Designing a minibinder against a Bifidobacterium NUDIX protein

The target is a NUDIX domain-containing protein from Bifidobacterium: MGESKEVDYYHGVYGYIEDPTANKLLVVKKTKGAYKGKFDLPGGGQQAGETREDTLRREIREETGADLVEGNDYFISRATTEWTDDDQNPRTLVHTFEIARAVVGAADESVTSSDTDGCCYMAKIAMNPRNASPLVLEALGHFDAVDPDIAEKDA

The starting binder has 65 residues: MYLKVFARFIDPKSGERKDVLRTIESDSSIDLSNEEYLEVYREIKEEYKDEVGDVVIIPKVEKIN

A model of the two together, with the target as the first chain:
């Protein structure tokens, strides 16, 4: 299997948004790309002139209709996803993502964007590798882990 | 210089996470370049090909003195 694959590099800023009980996350349904058909965190790429908080605010509003109240506790990670695009070409995504714990106002579940269709508060325990992006799973591990090694090793 | 690399796998059948630790030599003092990251990703995927699911996550890189 020595076939050449196209590698795409993407960097985005995303929100980890809990409901008041902290049992659910505000997620968006992806309609395109490596995570098509999965739930993902609201967010996206930084535009020229934006701070990362500007990006977070804009993307959350665009994808969920919610206004960002605050974002803090940013962490950065990377994931590699191999996927097949709509034209059946094999692709590799190297996704660098910054994720903040974010507090937002009311979301509008009917909001759509160019690559998302709807949002909802979804139970954390319902997330798994088949229905959720690596961002969701990584953020759950980071913010809700009881692992003492993670707490000691975070920068 | 050496960096400590943590790779995290998610077993597609069970959903369990598996952590793998590597030490690599790098000219960077802070983080992996995209090329170094992709090289590490490919090495780990080949080494663990019977255990690695469709997604490989390398969540952090730590400097080692």
């Amino acid at each position: 299997m020595g076939e050449s694959k196209e590698v795409d590099y993407y960097h985005g800023v995303y929100g980890y948004i809990e409901d008041p009980t902290a049992n659910k996350l505000l997620v968006v349904k992806k309609t395109k790309g490596a995570y098509k058909g999965k739930f993902d965190l609201p967010g996206g790429g930084q535009q020229a002139g934006e701070t990362r908080e500007d990006t977070l605010r804009r993307e959350i509003r665009e994808e969920t209709g919610a206004d960002l109240v605050e974002g803090n506790d940013y962490f950065i990670s990377r994931a590699t996803t191999e996927w097949t695009d709509d034209d059946q070409n094999p692709r590799t995504l190297v996704h660098t993502f910054e994720i903040a714990r974010a507090v937002v106002g009311a979301a509008d579940e009917s909001v759509t964007s160019s690559d998302t269709d709807g949002c909802c508060y979804m139970a954390k325990i319902a997330m798994n590798p088949r229905n959720a992006s690596p961002l969701v799973l990584e953020a759950l591990g980071h913010f809700d882990a009881v692992d003492p090694d993670i707490a000691e090793k975070d920068a | 210089m050496y960096l400590k690399v943590f790779a995290r796998f998610i077993d597609p059948k069970s959903g369990e996470r598996k952590d793998v630790l590597r030490t690599i030599e790098s000219d960077s003092s802070i983080d992996l370049s995209n090329e170094e990251y992709l090289e590490v990703y490919r090495e780990i995927k080949e080494e663990y090909k019977d255990e690695v699911g469709d997604v490989v996550i390398i969540p952090k890189v730590e400097k080692i003195n």

Every statement about binding here rests on a predicted score for a modelled structure, with nothing measured.

The first variant, Y41->L/D54->E, scores far below the starting design, which remains the parent, the best design so far. Binder Y41, in the first helix, lies against target T80 and E82 and hydrogen bonds to E82, while loop residue D54 only grazes E82. Leucine cannot make that bond, a plausible cost, but the variant has no reliable placement on the target in which to check.

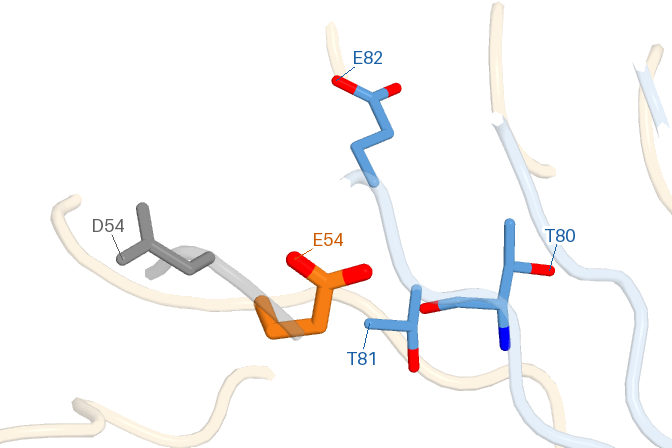
D54->E, overlaid on the parent's pose near target T80, T81 and E82, with the old side chain gray, the new one orange and target residues blue. The close-ups each come from a single predicted structure, whose polar contacts are dashed; the text counts only contacts that most of the models share.

With L38->A/K45->R, predicted affinity falls. In the parent's helix, L38 touches target V7 and K45 forms a salt bridge with target E82. Arginine keeps the charge, whereas alanine gives up most of a hydrophobic side chain, so lost packing is the likelier cause, although the new complex is uncertain.

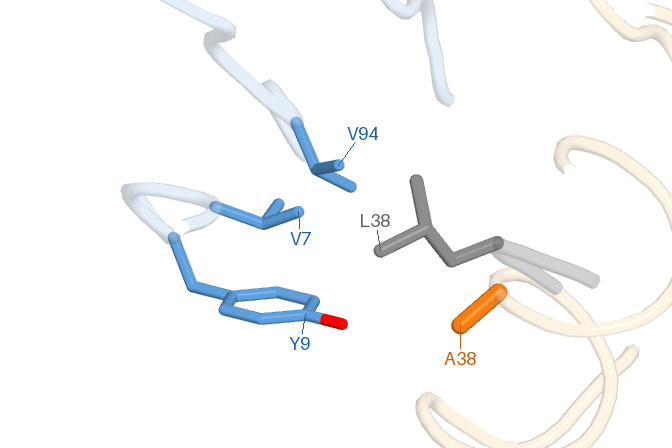
L38->A with target V7, Y9 and V94.

Y41->S/I58->W ranks lower than the parent. Serine is probably too short to replace the tyrosine against target T80 and E82. Binder I58, in the third strand, pairs its backbone with that of target R78, and a bulky tryptophan might disturb the pairing. With no dependable model of this complex, either mutation could be responsible.

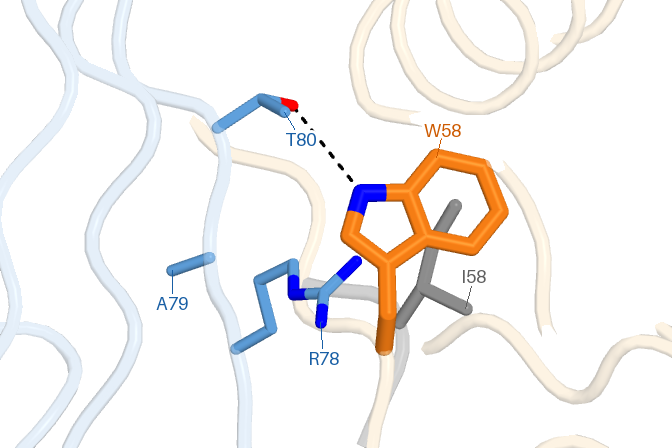
I58->W with target R78, A79 and T80.

For R17->D/K45->E, computed binding goes down sharply. Binder R17, in the second strand, has no lasting contact with the target, but K45 pairs with target E82. The variant's position is unresolved, though a reasonable inference is that glutamate turns this attraction into repulsion.

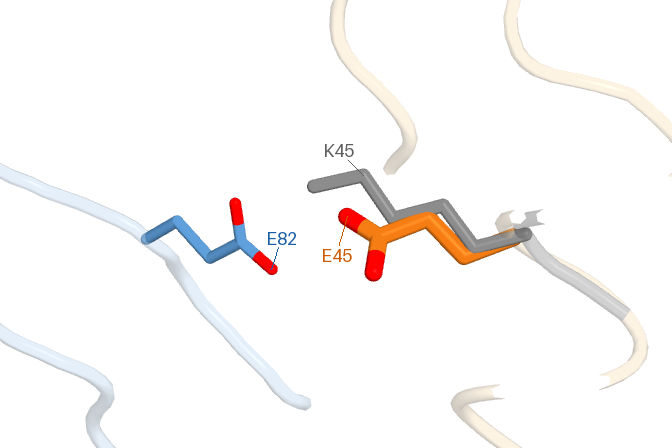
K45->E near target E82, overlaid on the parent's pose.

P12->V/N34->D is far superior by the score and becomes the parent. Binder position 12, in a loop, makes no steady contact before or after, and D34 in the helix rests on target Y9 as the asparagine did. The binder shifts, however: its I58 gains an additional backbone hydrogen bond to target R78, and its K45 loses the salt bridge to target E82. The benefit may come from this reseating, but the local contacts do not reveal which mutation brings it about.

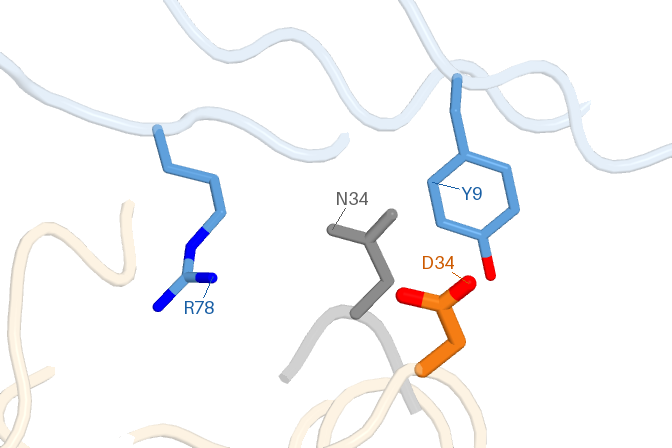
N34->D with target Y9 and R78.

Against this new parent, R8->F/V56->F ranks far lower. Binder R8, in the first strand, forms a salt bridge with target E138, which phenylalanine cannot do. Binder V56 pairs backbone to backbone with target T80, where a compact, strand-favoring valine may fit better than a ring. Both explanations are tentative because the variant cannot be placed with confidence.

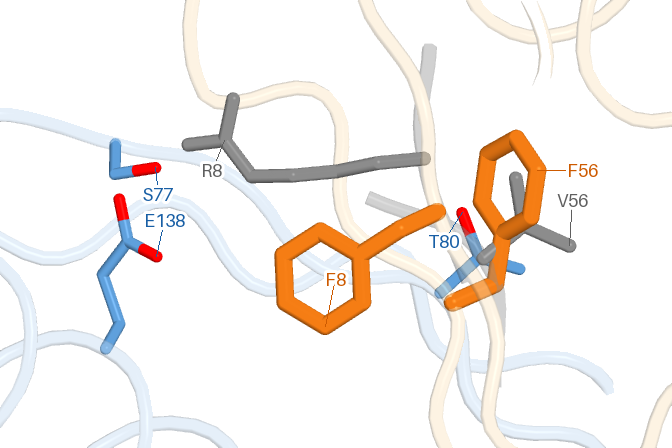
V56->F and R8->F with target S77, T80 and E138.

With D34->E/Y37->R, predicted affinity falls steeply. In the parent's helix, D34 touches target Y9, while Y37 lies on target R78 and V94 and hydrogen bonds to target T80. No trustworthy arrangement emerges for the variant. The longer glutamate may fit poorly, or arginine's broad charged tip may sit awkwardly beside R78.

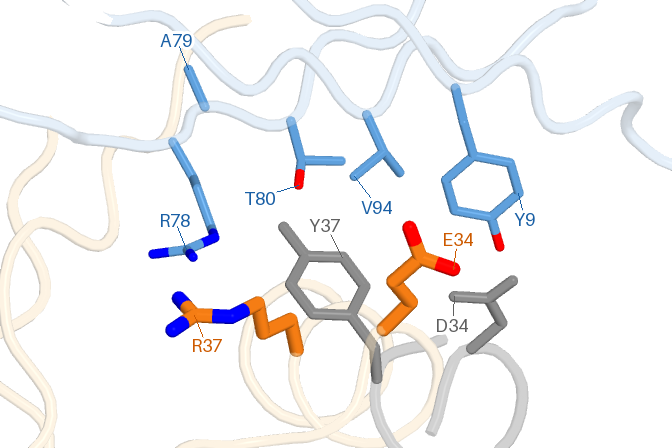
Y37->R and D34->E with target Y9, R78, A79, T80 and V94.

R8->K/P59->Q scores far below the parent. Lysine preserves the salt bridge to target E138, but in the third strand, proline's packing against target S77 gives way to glancing contacts with target I76, S77 and E138. Binder I58 loses its additional bond to target R78. Binder K45 regains its bridge to target E82, while binder D54 sits close to that same acid. Keeping the charge at position 8 is evidently not enough to protect this pair.

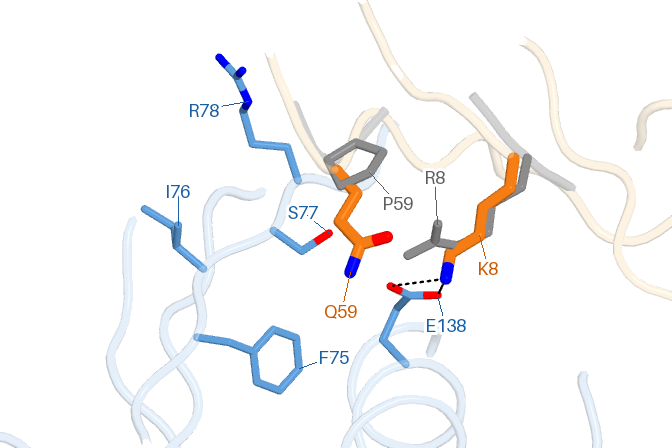
P59->Q and R8->K with target F75, I76, S77, R78 and E138.

R8->Y/L38->I leaves computed binding about level, and the parent is kept. Tyrosine replaces the salt bridge with a hydrogen bond and packing against target E138, and isoleucine still meets target V7. Binder K45 recovers its bridge to target E82, and binder I57 moves from target A79 to P134. The additional I58 bond disappears here too, so its loss need not bring a lower score.

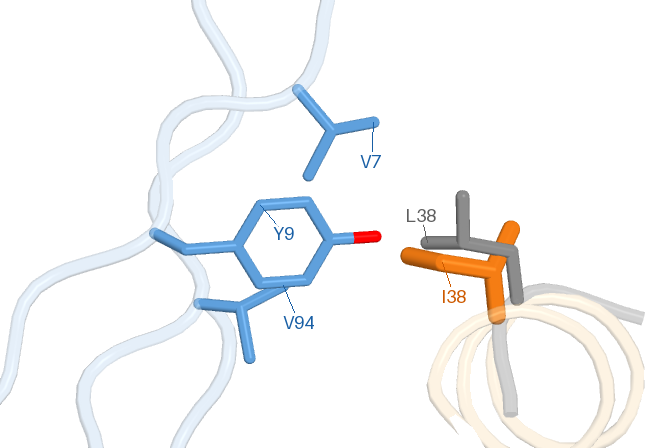
L38->I with target V7, Y9 and V94.

R8->E/D54->N is far inferior by the score. Position 8 now puts a negative charge beside target E138, a likely source of repulsion. Binder N54 still touches target E82 but lacks the backbone pairing that D54 has with it in the parent. The binder shifts and loses the additional I58 bond, and restored links from its Y37 to the target T80 backbone and its K45 to E82 do not compensate.

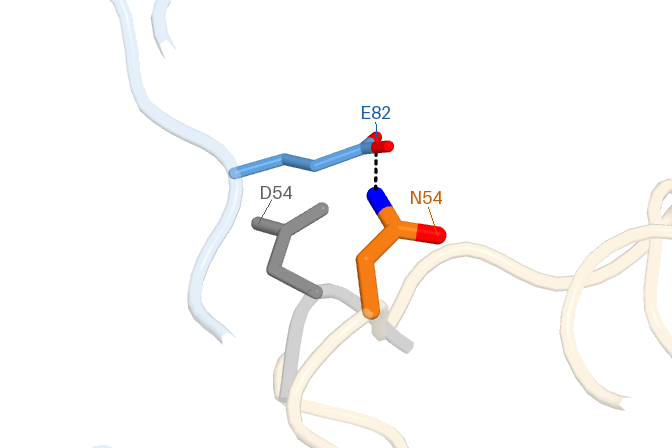
D54->N with target E82.

For K45->E/I57->A, computed binding goes down a long way. Binder K45 only brushes target E82 in this parent, yet a glutamate there could still be repelled. Binder I57 covers target A79 and E138 from the third strand, and alanine offers much less surface. The prediction settles on no clear binding mode, leaving both causes open.

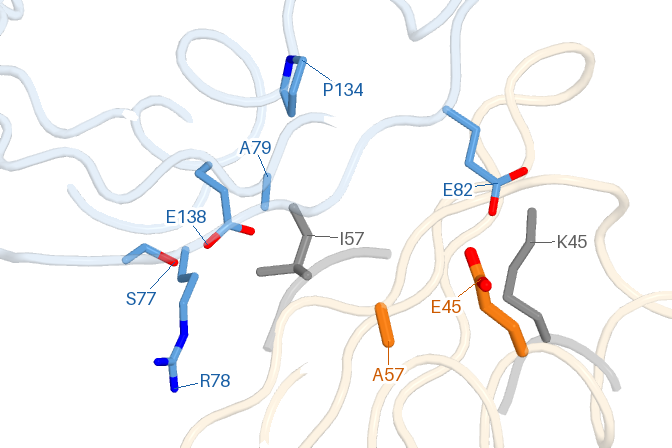
I57->A and K45->E, overlaid on the parent's pose, with target S77, R78, A79, E82, P134 and E138.

L38->V/Y41->F ranks far lower. Valine still reaches target V7 and phenylalanine still lies on target T80 and E82, but without the hydroxyl the hydrogen bond to E82 is gone. Binder K45 bridges to E82 again, binder D54 brings a like charge near it, and the additional I58 bond is lost. The result suggests that the hydroxyl matters, although the smaller residue at 38 may share the blame.

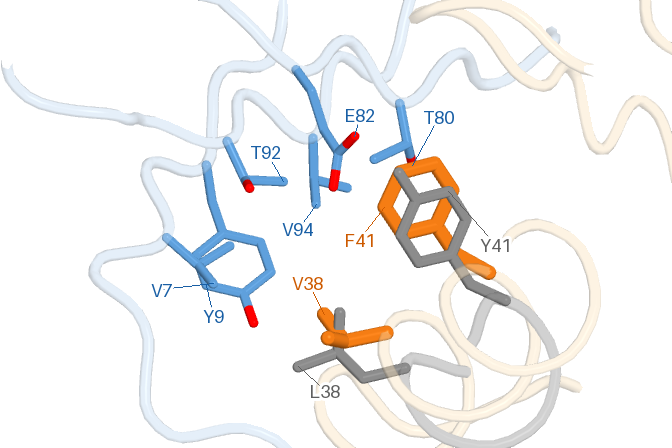
Y41->F and L38->V with target V7, Y9, T80, E82, T92 and V94.

With I10->R/D34->L, predicted affinity falls heavily. Binder I10, in the first strand, makes a nonpolar contact with target P129 that a charged arginine may suit less well. Leucine removes the small acidic group next to target Y9. The modelled complex is too uncertain to show what either new residue does.

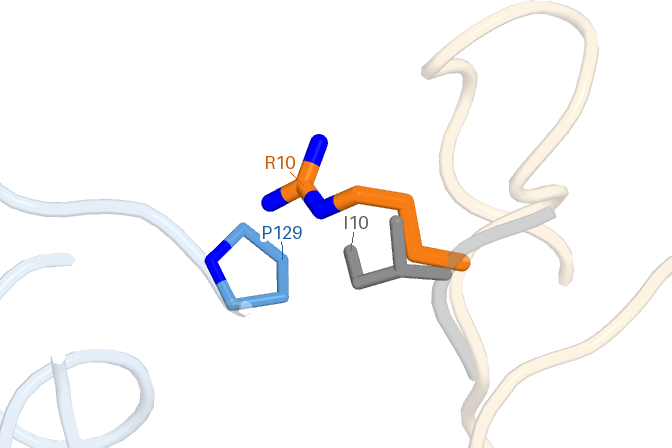
I10->R near target P129, overlaid on the parent's pose.

Y37->I/Y41->E scores far below the parent. Isoleucine cannot make binder Y37's hydrogen bond to target T80, and glutamate puts an acid where binder Y41 bonds to the acidic target E82. Lost bonding and repulsion are plausible causes, but no convincing placement is found.

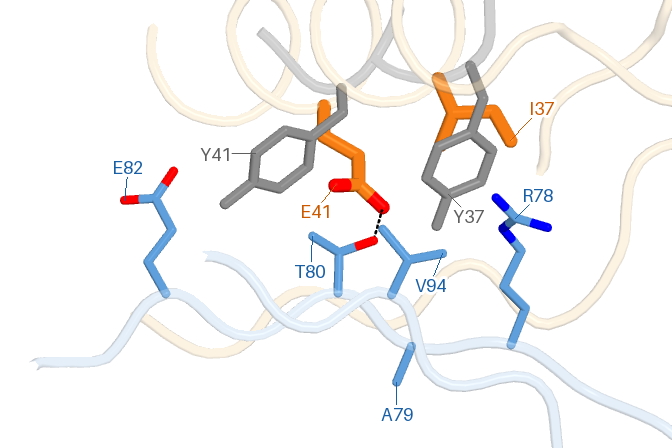
Y37->I and Y41->E with target R78, A79, T80, E82 and V94.

Y37->K/P59->H scores above the parent, and both mutations are carried forward. Lysine keeps the packing against target R78 and V94, presumably through its long hydrocarbon stem, and hydrogen bonds to target T96 instead of T80. Histidine trades proline's packing on target S77 for light contact with target I76, S77, R78 and E138. Binder D34 now also touches and hydrogen bonds to target H11, and binder L38 reaches V94, while binder I10 leaves target P129. A more fully engaged helix is a plausible explanation, though neither mutation is tested alone.

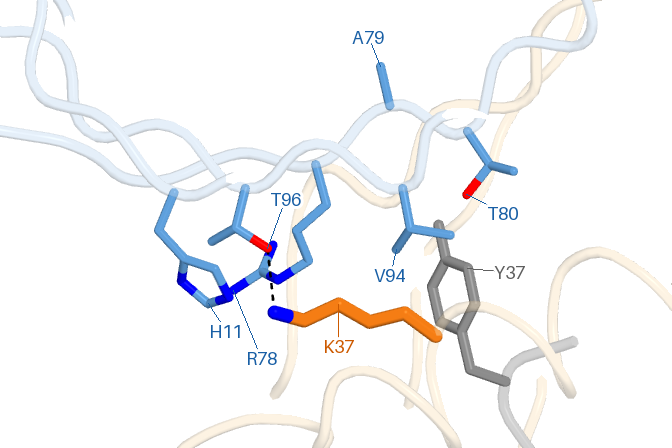
Y37->K with target H11, R78, A79, T80, V94 and T96.

K4->R/K37->F is far inferior by the score. Binder position 4 makes no lasting contact either way. Phenylalanine spreads over target R78, A79, T80 and V94 but cannot bond to T96. Binder D34 lets go of target H11 and the additional I58 bond disappears, so broader packing apparently does not replace these polar links.

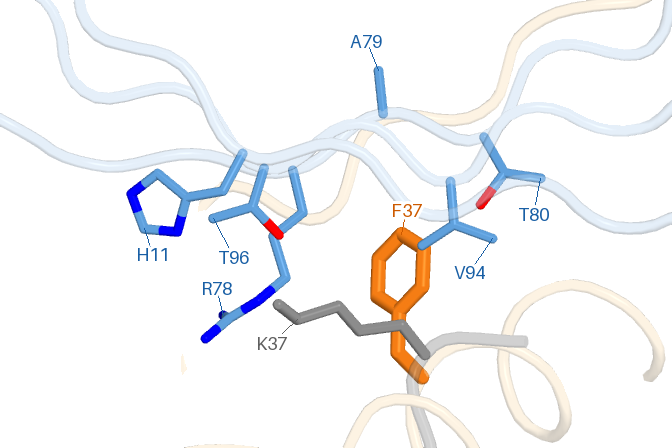
K37->F with target H11, R78, A79, T80, V94 and T96.

K37->Y/Y41->T sends computed binding down sharply. The restored tyrosine bonds to target T80 instead of T96, while threonine touches T80 but no longer reaches target E82. Binder I10 returns to target P129, but binder D34 and L38 lose target H11 and V94 respectively. Both mutations may loosen the helix's hold.

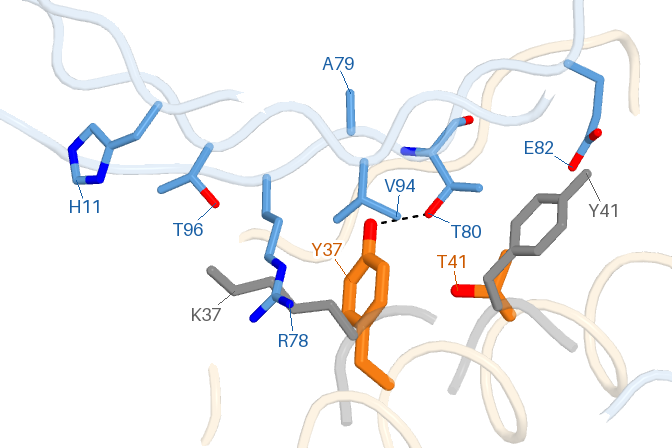
K37->Y and Y41->T with target H11, R78, A79, T80, E82, V94 and T96.

I58->W/H59->E ranks far lower. In the parent, I58 makes backbone hydrogen bonds to target S77 and R78 and rests against R78. Tryptophan may crowd this pairing, and glutamate at 59 may be repelled by target E138, although the variant's model is too doubtful to tell.

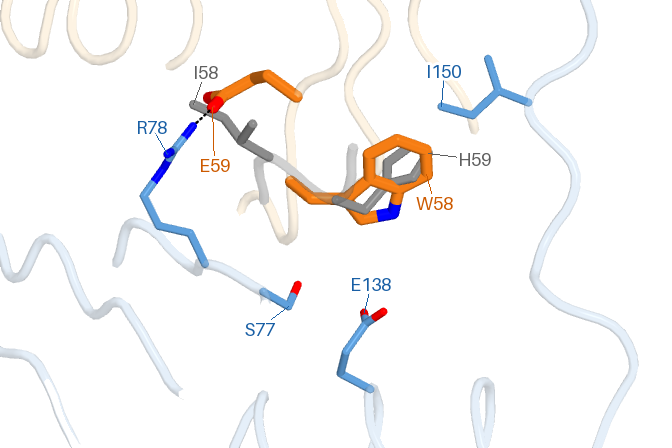
I58->W and H59->E with target S77, R78, E138 and I150.

After D34->Q/K37->N, predicted affinity falls a long way. Glutamine touches target Y9 and V94 but abandons H11, and the shorter asparagine bonds to target T80 rather than T96. Binder I10 regains target P129, binder I57 moves from target A79 to P134, and the additional I58 bond is lost. Polarity alone seems insufficient without suitable length and charge.

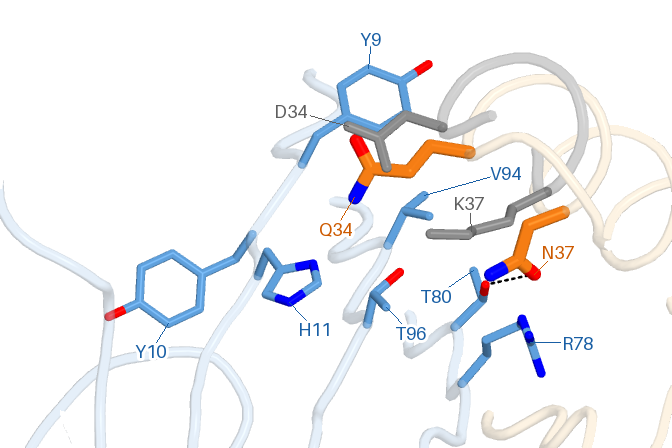
K37->N and D34->Q with target Y9, Y10, H11, R78, T80, V94 and T96.

The best design, P12->V/N34->D/Y37->K/P59->H, scores far above the start and has a confidently predicted interface: MYLKVFARFIDVKSGERKDVLRTIESDSSIDLSDEEKLEVYREIKEEYKDEVGDVVIIHKVEKIN

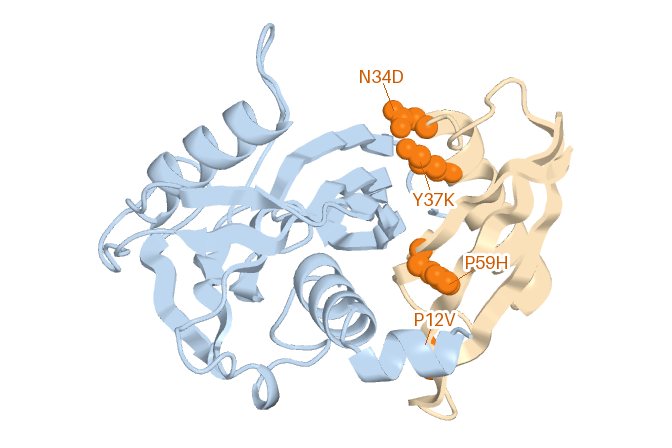
The final complex, with the target pale blue, the binder pale orange and the side chains that differ from the start as orange spheres.

The predictions favor a binder whose residues 54, 56 and 58 pair their backbones with target E82, T80 and R78. Branched hydrophobic side chains suit binder positions 55 to 58, with V55 on target T81 and P134 and I57 on target A79 and E138. On the binder's helix, the preference is for aspartate at 34 by target Y9 and H11, lysine at 37 reaching target T96, leucine or perhaps isoleucine at 38 on target V7, and tyrosine at 41 bonding to target E82. Binder position 8 suits arginine or possibly tyrosine facing target E138, and the untested binder D31 bridges to target R78.

Since every mutation comes paired, individual costs are inferred. The scores argue against glutamate at binder positions 8, 41, 45 and 59 near the target's acids, bulky rings at 56 and 58, smaller side chains at 38 and 57, and giving up the tyrosine at 41.